Q: A lysine on the target reaches between two aspartates of the starting binder and forms a salt bridge with each. What are these proteins?

A: The target is a core-binding (CB) domain-containing protein from Lactococcus, possibly just one domain of it, and the binder is a 68-residue minibinder. All structures and outcomes here come from a structural model, so they are plausible but untested predictions.

Q: These are the sequences.

Target: MASKTYRQSKRTGKWSLEIRQNNKKIFYQGGFENKEKAERIAFEIFEKLDLRDDLQPKNLGIKGADITNESLISDITSLWVSEYIKDKKRSTINNYKQIERLAKEYFNIPVKNLTKDEFEARIQEVKKAGITPAITIKLRSTINRTLKYFDLK

Starting binder: GKSLAEKLVERFEKIKEKLLKDFDSPENQQKFVEELDELDDEEDEEDEDTKAAKKLFDEFIEELEEKQ

Folding the sequences together gives this model.
């Protein structure tokens, strides 16, 4: 739980920024000419903190009960891909749209039904369909990252 | 300095050692895939360093698939 505090010095009129996490001061900087400059720095720090905690559905207003081990792997993969590609270039966007289609075709099953053996068997079917090794390893990684992102087993 | 492709190849060698030790690690796979994504987004595909880097990644991926 991180918090931020802005203060203006009565002597100098300049602003300071303090950020605390878990009751510890993790950042302090003074001497800002205006509050807006301090706010920009706080925004950058909070983005780094959010990136270390992963982008989770609960931070987007989605309740954890909405995405469970009953969810289809293809559906939750599409949610993860939509977030991942927001800051990527065209080639990566196109690759992950293909990965989304592959997940819908080869992994349209509930999370609870995906064992290690079932995962590997479905990956072999993707390879037999002529999908390149580069796309196949990205598909593997994407499914694992999706499960981790939504805190699923 | 060094080109983006040269920097990516150097990072690839570090990740390669980790993947050879533990391919099933989701974290190691993720790091490797993120490097692939950066290389795929390199716009100068005719650059010889970029071509060489793509070939190295492709060859390593094929090697990994054979070990699976």
């Amino acid at each position: 739980m991180a918090s931020k505090t802005y203060r203006q010095s009565k002597r100098t009129g300049k602003w300071s920024l303090e950020i605390r996490q878990n009751n510890k001061k993790i950042f302090y900087q003074g001497g800002f000419e205006n509050k807006e400059k301090a706010e920009r720095i706080a925004f950058e720090i909070f983005e780094k903190l959010d990136l270390r905690d992963d982008l989770q559905p609960k931070n987007l207003g989605i309740k954890g009960a909405d995405i469970t081990n009953e969810s289809l792997i293809s559906d939750i993969t599409s949610l993860w891909v939509s977030e991942y590609i927001k800051d990527k270039k065209r080639s990566t966007i196109n690759n992950y749209k293909q990965i989304e289609r592959l997940a819908k075709e080869y992994f349209n099953i509930p999370v609870k039904n995906l064992t290690k053996d079932e995962f590997e068997a479905r990956i072999q079917e993707v390879k037999k369909a002529g999908i390149t090794p580069a796309i196949t390893i990205k598909l593997r990684s994407t499914i694992n990252r999706t499960l981790k992102y939504f805190d699923l087993k | 300095g060094k080109s983006l492709a040269e920097k990516l190849v150097e990072r690839f060698e570090k990740i390669k050692e980790k993947l050879l030790k533990d391919f099933d690690s989701p974290e190691n796979q993720q790091k490797f895939v993120e490097e692939l994504d950066e290389l795929d987004d390199e716009e100068d595909e005719e650059d010889e360093d970029t071509k060489a880097a793509k070939k190295l990644f492709d060859e390593f991926i094929e090697e990994l698939e054979e070990k699976q």

How do they meet?

A: That lysine is the target's Lys138, paired with Asp37 and Asp40 on the binder's second helix. The binder's third helix lies by the target's Lys127, Pro133 and Ala134. Each trial mutates the current lead, the best design so far, and is compared with it.

Q: Is the I61M variant predicted to bind less or more avidly than the starting design?

A: About equally avidly. The binder's Ile61, in the third helix, rests against the target's Pro133 and Ala134. Methionine keeps Pro133 and trades Ala134 for Ile137, apparently an even exchange of nonpolar contacts. The starting design remains the lead.

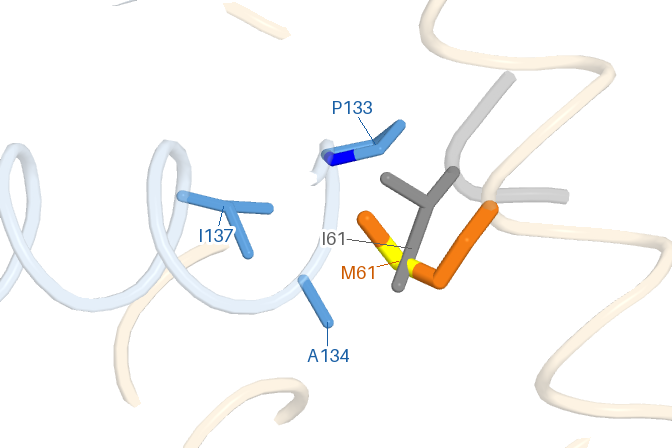
I61M beside the target's Pro133, Ala134 and Ile137, with the old side chain gray, the new one orange and target residues blue. In every panel, a dashed line is a polar contact in that particular model; the text follows the consensus of the predictions, so the two can differ.

Q: Is predicted binding enhanced by E65L?

A: No, diminished. The binder's Glu65, a turn further along, forms a salt bridge with the target's Lys127. Leucine gives that up and leans on Pro133 and Thr136. A nonpolar side chain may be a poor match for this partly charged patch, and Glu65 stays.

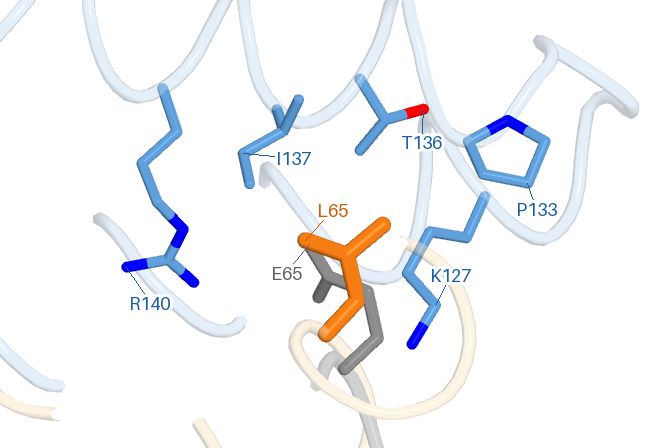
E65L with the target's Lys127, Pro133, Thr136, Ile137 and Arg140.

Q: Is I61A expected to make this a better binder?

A: Yes, it is. Alanine keeps only the contact with the target's Pro133, but its neighbours gain. The binder's Glu62 meets Pro133, Leu64 meets Ile137, and Glu65 adds a backbone hydrogen bond with Lys127. A side chain smaller than isoleucine or methionine probably lets the helix settle closer. I61A joins the current lead.

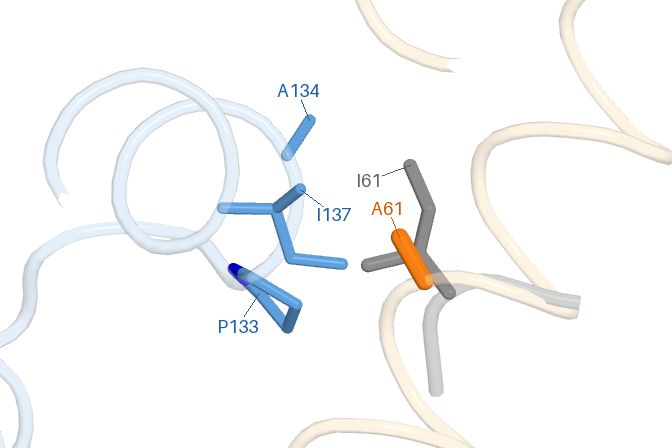
I61A with the target's Pro133, Ala134 and Ile137.

Q: Does L64K bind less or more avidly than the current lead in the model?

A: Less avidly. The binder's Leu64 lies against the target's Ile137, whereas lysine finds no lasting partner. The binder's Phe23 picks up Ile137, but that seems not to compensate for placing a charge by a hydrophobic residue. Leu64 is kept.

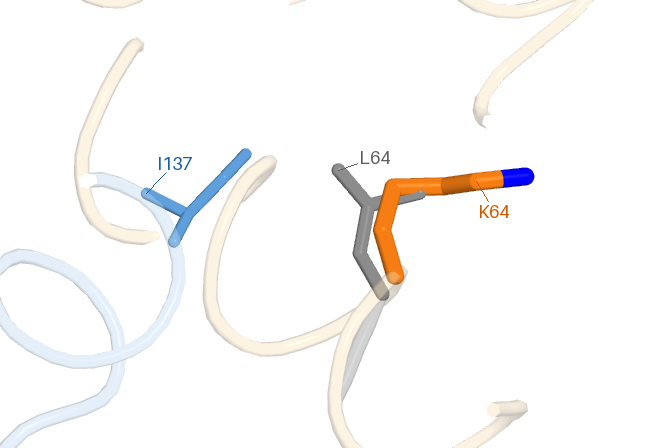
L64K with the target's Ile137.

Q: Does F32Y enhance modelled binding?

A: No, it diminishes it greatly. At binder position 32, in the second helix, both rings touch the target's Ile137, so the contacts do not explain the drop. The added hydroxyl might be hard to accommodate in nonpolar surroundings. Phe32 stays.

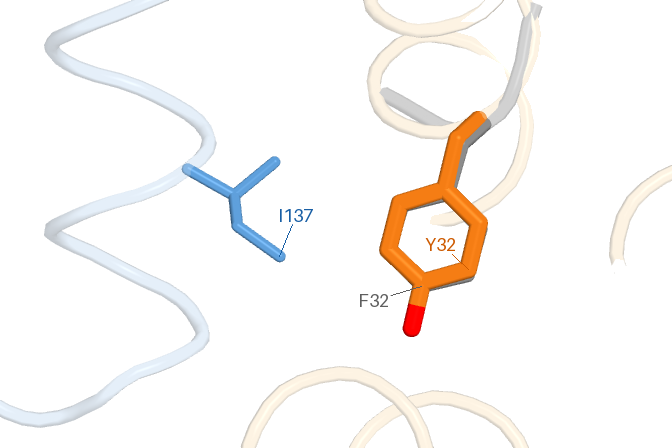
F32Y with the target's Ile137.

Q: Does E65K make for a better binder in the predictions?

A: No, it's much the same. In the current lead, the binder's Glu65 bridges to the target's Lys127 and Arg140 and touches Pro133, Thr136 and Ile137. Lysine retains just Pro133 and the backbone hydrogen bond with Lys127. The binder's Leu64 loses Ile137, while Gln68 moves from Arg140 to Pro133 and Thr136, and Glu43 reaches Lys89.

Since lysine is tolerated and leucine is not, polarity may matter more here than negative charge, though the two are tried in different leads. Glu65 remains.

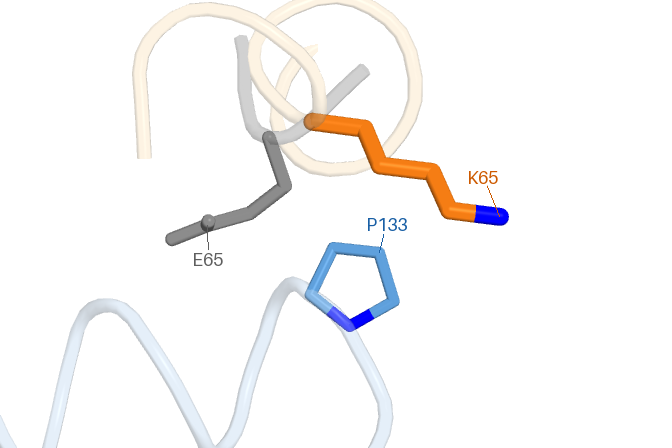
E65K with the target's Pro133.

Q: Is Q30E expected to bind less or more avidly?

A: More avidly. Glutamine and glutamate at binder position 30, in the second helix, both lie along the target's Arg145. Elsewhere the binder's Glu43 gains a salt bridge with Lys89, and Glu65 loses some contact with Arg140. The new negative charge probably suits the nearby Arg145 and Lys148. Q30E is carried forward.

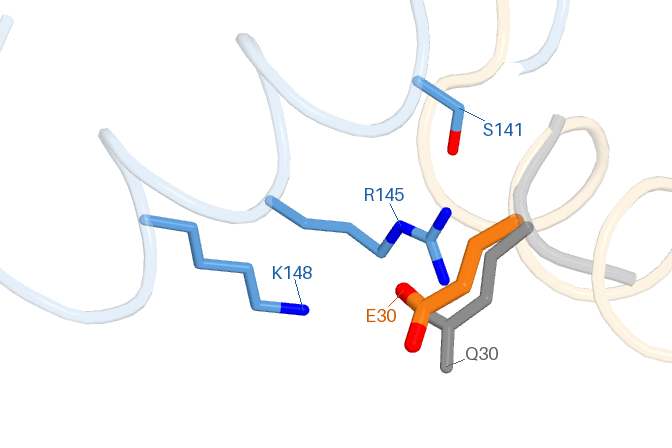
Q30E with the target's Ser141, Arg145 and Lys148.

Q: Is computed binding enhanced by D24F?

A: No, diminished. The binder's loop residue Asp24 bridges to the target's Lys116 in the starting design but has no persistent partner in the current lead. Phenylalanine finds none either, and the binder's Gln68 loses a hydrogen bond to Arg140. Replacing an acid with an unpartnered ring may be the cost. Asp24 stays.

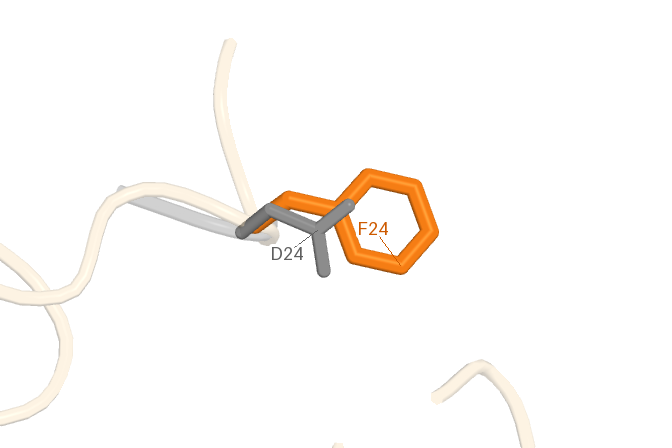
D24F, with no target residue near enough to draw.

Q: Does P26E improve the binder, as modelled?

A: Yes, it does. The binder's Pro26, early in the second helix, has no stable hold on the target in the current lead. Glutamate reaches the target's Asn144 and forms a salt bridge with Lys153. That seems to outweigh the binder's Glu65 losing Pro133 and Gln68 losing its hydrogen bond to Arg140. P26E enters the lead.

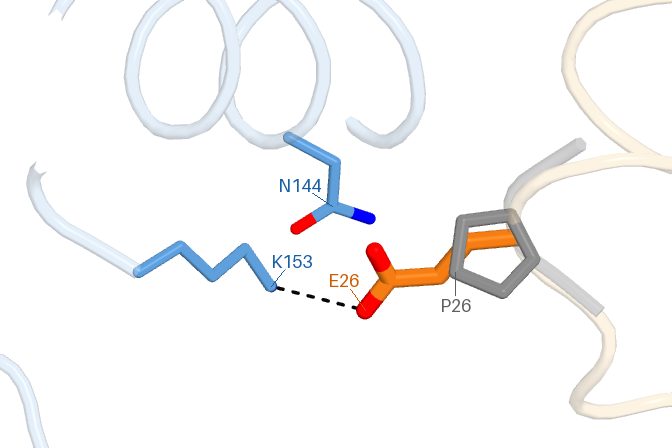
P26E with the target's Asn144 and Lys153.

Q: Is E66W predicted to bind less or more avidly?

A: Far less avidly. Glutamate and tryptophan at binder position 66, late in the third helix, both only graze the target's Lys127. The binder's Leu64 and Glu65 even gain contact with Ile137 and Pro133 respectively, so the contacts leave this result unexplained. Glu66 is retained.

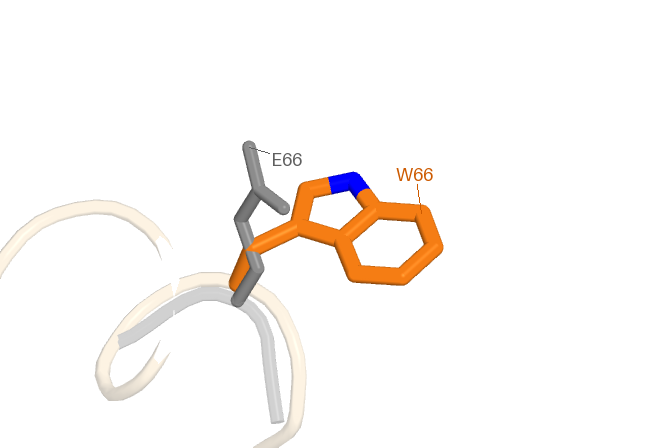
E66W, with no target residue close enough to show.

Q: Does D37E enhance predicted binding?

A: No, it diminishes it. The binder's Asp37 hydrogen-bonds to the target's Tyr84 and Tyr96, makes a backbone hydrogen bond with Thr92 and bridges to Lys138. Glutamate keeps the tyrosines but loses that backbone bond and the bridge.

The binder also shifts. Its Glu26 loses Lys153, and its Val33 leaves Ile137 and Lys138, while new contacts arise with the target's Phe43, Arg52 and Ser141. One extra methylene seems too much for this spot, and Asp37 stays.

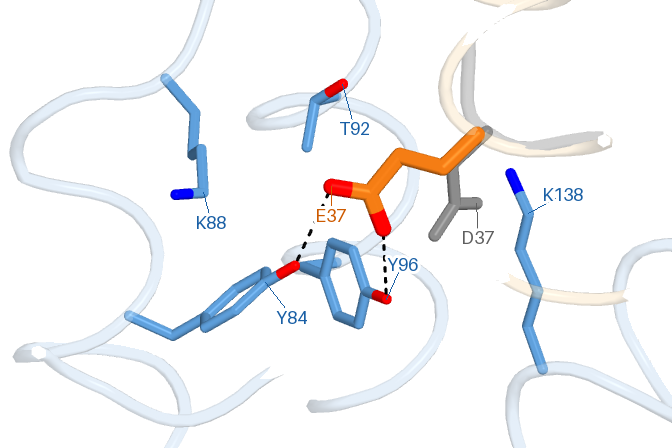
D37E with the target's Tyr84, Lys88, Thr92, Tyr96 and Lys138.

Q: Is D37N expected to give a better binder?

A: No, it's about the same. Asparagine keeps the bonds to the target's Tyr84 and Tyr96 and holds Lys138 with a hydrogen bond in place of the salt bridge. The binder's Glu34 gains Tyr84 and Arg145, while Val33 loses Ser141 and Asp41 loses its bond to the Lys89 backbone. Together with D37E, this suggests that length matters more than charge at position 37. The lead is unchanged.

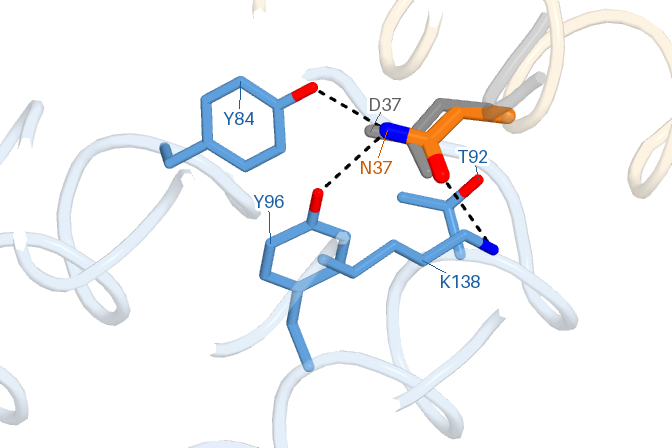
D37N with the target's Tyr84, Thr92, Tyr96 and Lys138.

Q: Does E30D+E34N+L64W bind less or more avidly in the model?

A: Less avidly. Like the binder's Glu30 in the current lead, Asp30 touches the target's Arg145 and bridges to Lys148, and it adds Leu55 and Ser141. Where Glu34 only brushes Tyr84 and Arg145, Asn34 hydrogen-bonds to both and to the Asp54 backbone. Trp64 presses on Ile137, which Leu64 now only skims.

The binder's Lys7 and Leu8 also reach the target's Phe43, while Glu65 loses Ile137. The added contacts do not account for the decline, and no single mutation can be blamed. None is kept.

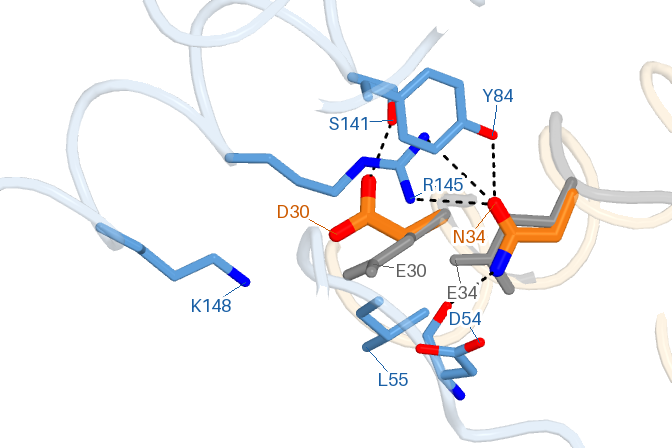
E30D and E34N with the target's Asp54, Leu55, Tyr84, Ser141, Arg145 and Lys148.

Q: Is predicted binding enhanced by Q29I+E34D+L36M?

A: Yes, enhanced. All three sit in the binder's second helix. Ile29, like the glutamine before it, only skims the target's Ile137 and Ser141, and Met36 lies against Lys138 as leucine does. Asp34 turns glutamate's faint contacts into a hydrogen bond with Tyr84 and a salt bridge with Arg145.

The binder's Ala61, Leu64 and Glu65 gain contact with Ala134, Ile137 and Pro133 respectively, though Val33 loses Ser141 and Glu65 loses a bond to the Ile137 backbone. Asp34 is a plausible contributor, but nothing isolates its effect. All three are carried forward.

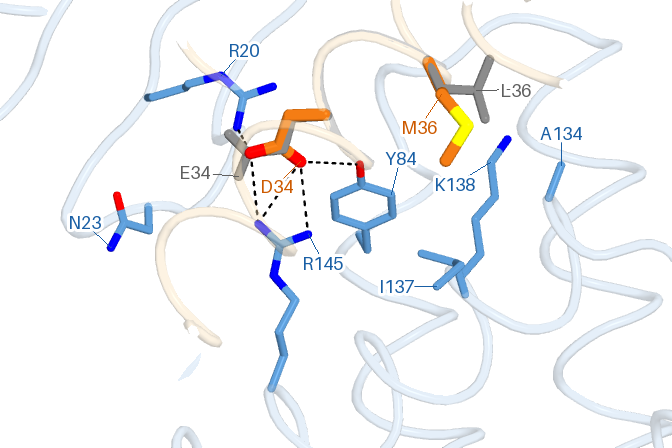
E34D and L36M with target residues including Tyr84, Ile137, Lys138 and Arg145.

Q: Does E45I make this a better binder in the predictions?

A: No, it's essentially no different. The binder's Glu45, in the loop after the second helix, just brushes the target's Ser91, and isoleucine makes no lasting contact. There is apparently little to lose, and the lead stands.

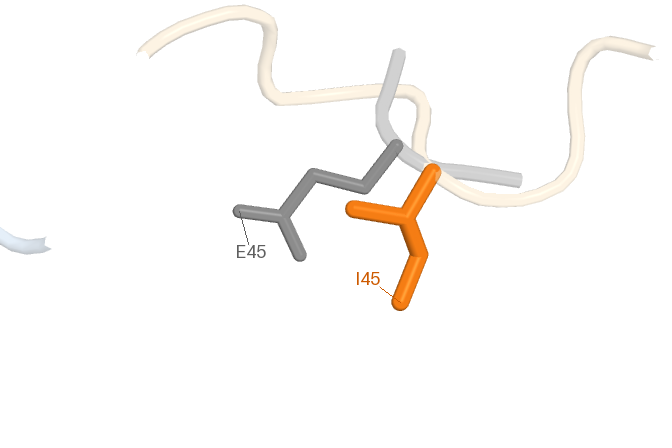
E45I, with no target residue within drawing distance.

Q: Is E42Q expected to bind less or more avidly?

A: About equally avidly. Neither glutamate nor glutamine at binder position 42, in the same loop, engages the target consistently, which may be why the charge is dispensable. Glu42 stays.

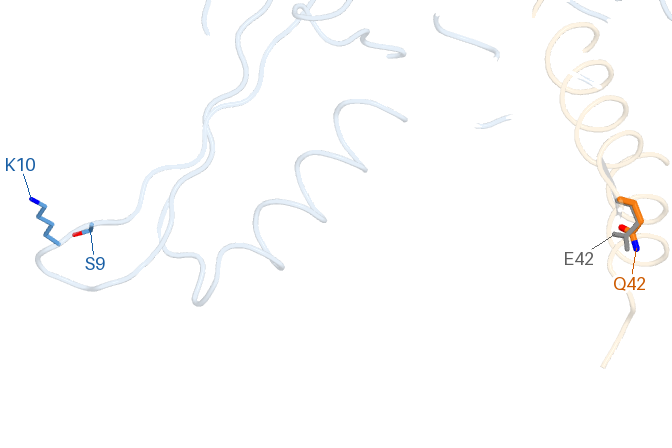
E42Q with the target's Ser9 and Lys10.

Q: Does S3T enhance modelled binding?

A: No, it leaves it essentially unaltered. Near the binder's N-terminus, neither serine nor the similar threonine keeps in contact with the target. Ser3 remains.

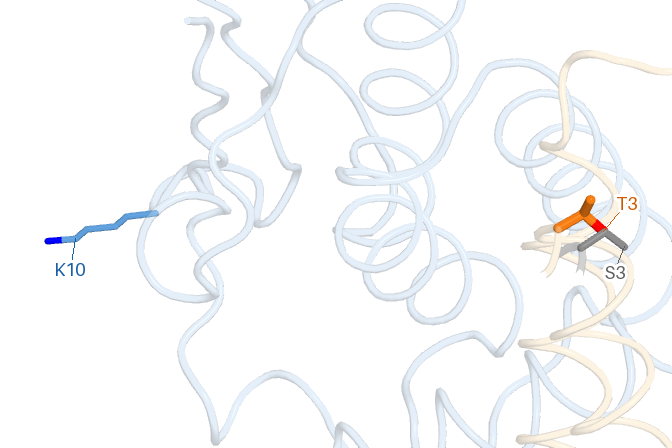
S3T with the target's Lys10.

Q: Which design comes out best overall?

A: The one carrying P26E+Q29I+Q30E+E34D+L36M+I61A. It is predicted to bind far better than the starting design, and its interface is modelled with confidence.

Final binder: GKSLAEKLVERFEKIKEKLLKDFDSEENIEKFVDEMDELDDEEDEEDEDTKAAKKLFDEFAEELEEKQ

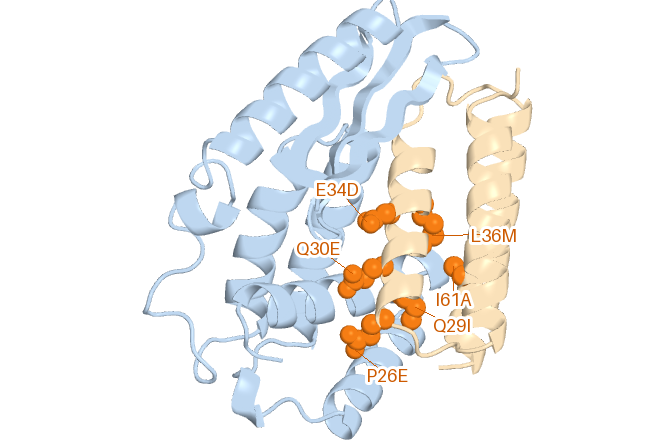
The final complex, with the target pale blue, the binder pale orange and side chains that differ from the start as orange spheres.

Q: What does this target want from a binder?

A: The predictions favor an acidic second helix facing the target's lysines and arginines. Binder position 37 needs a short polar side chain, aspartate or asparagine, among the target's Tyr84, Thr92, Tyr96 and Lys138. The binder's Asp40 also holds Lys138, Asp41 bonds to Thr92 and the Lys89 backbone, and Glu43 pairs with Lys89. Glutamates at 26 and 30 reach Lys153 and Lys148. Asp34 meets Tyr84 and Arg145, although its benefit is seen only in combination.

For nonpolar contacts, the best design sets Val33 and Met36 against the target's Lys138. The predictions favor phenylalanine at binder position 32, a small residue at 61 beside the target's Pro133, and leucine at 64 against Ile137. Position 65 appears to want a long polar side chain near the target's Lys127.

They disfavor lengthening the binder's Asp37, adding a hydroxyl to Phe32, placing lysine at 64 or leucine at 65, and swapping the acids at 24 and 66 for large aromatic rings.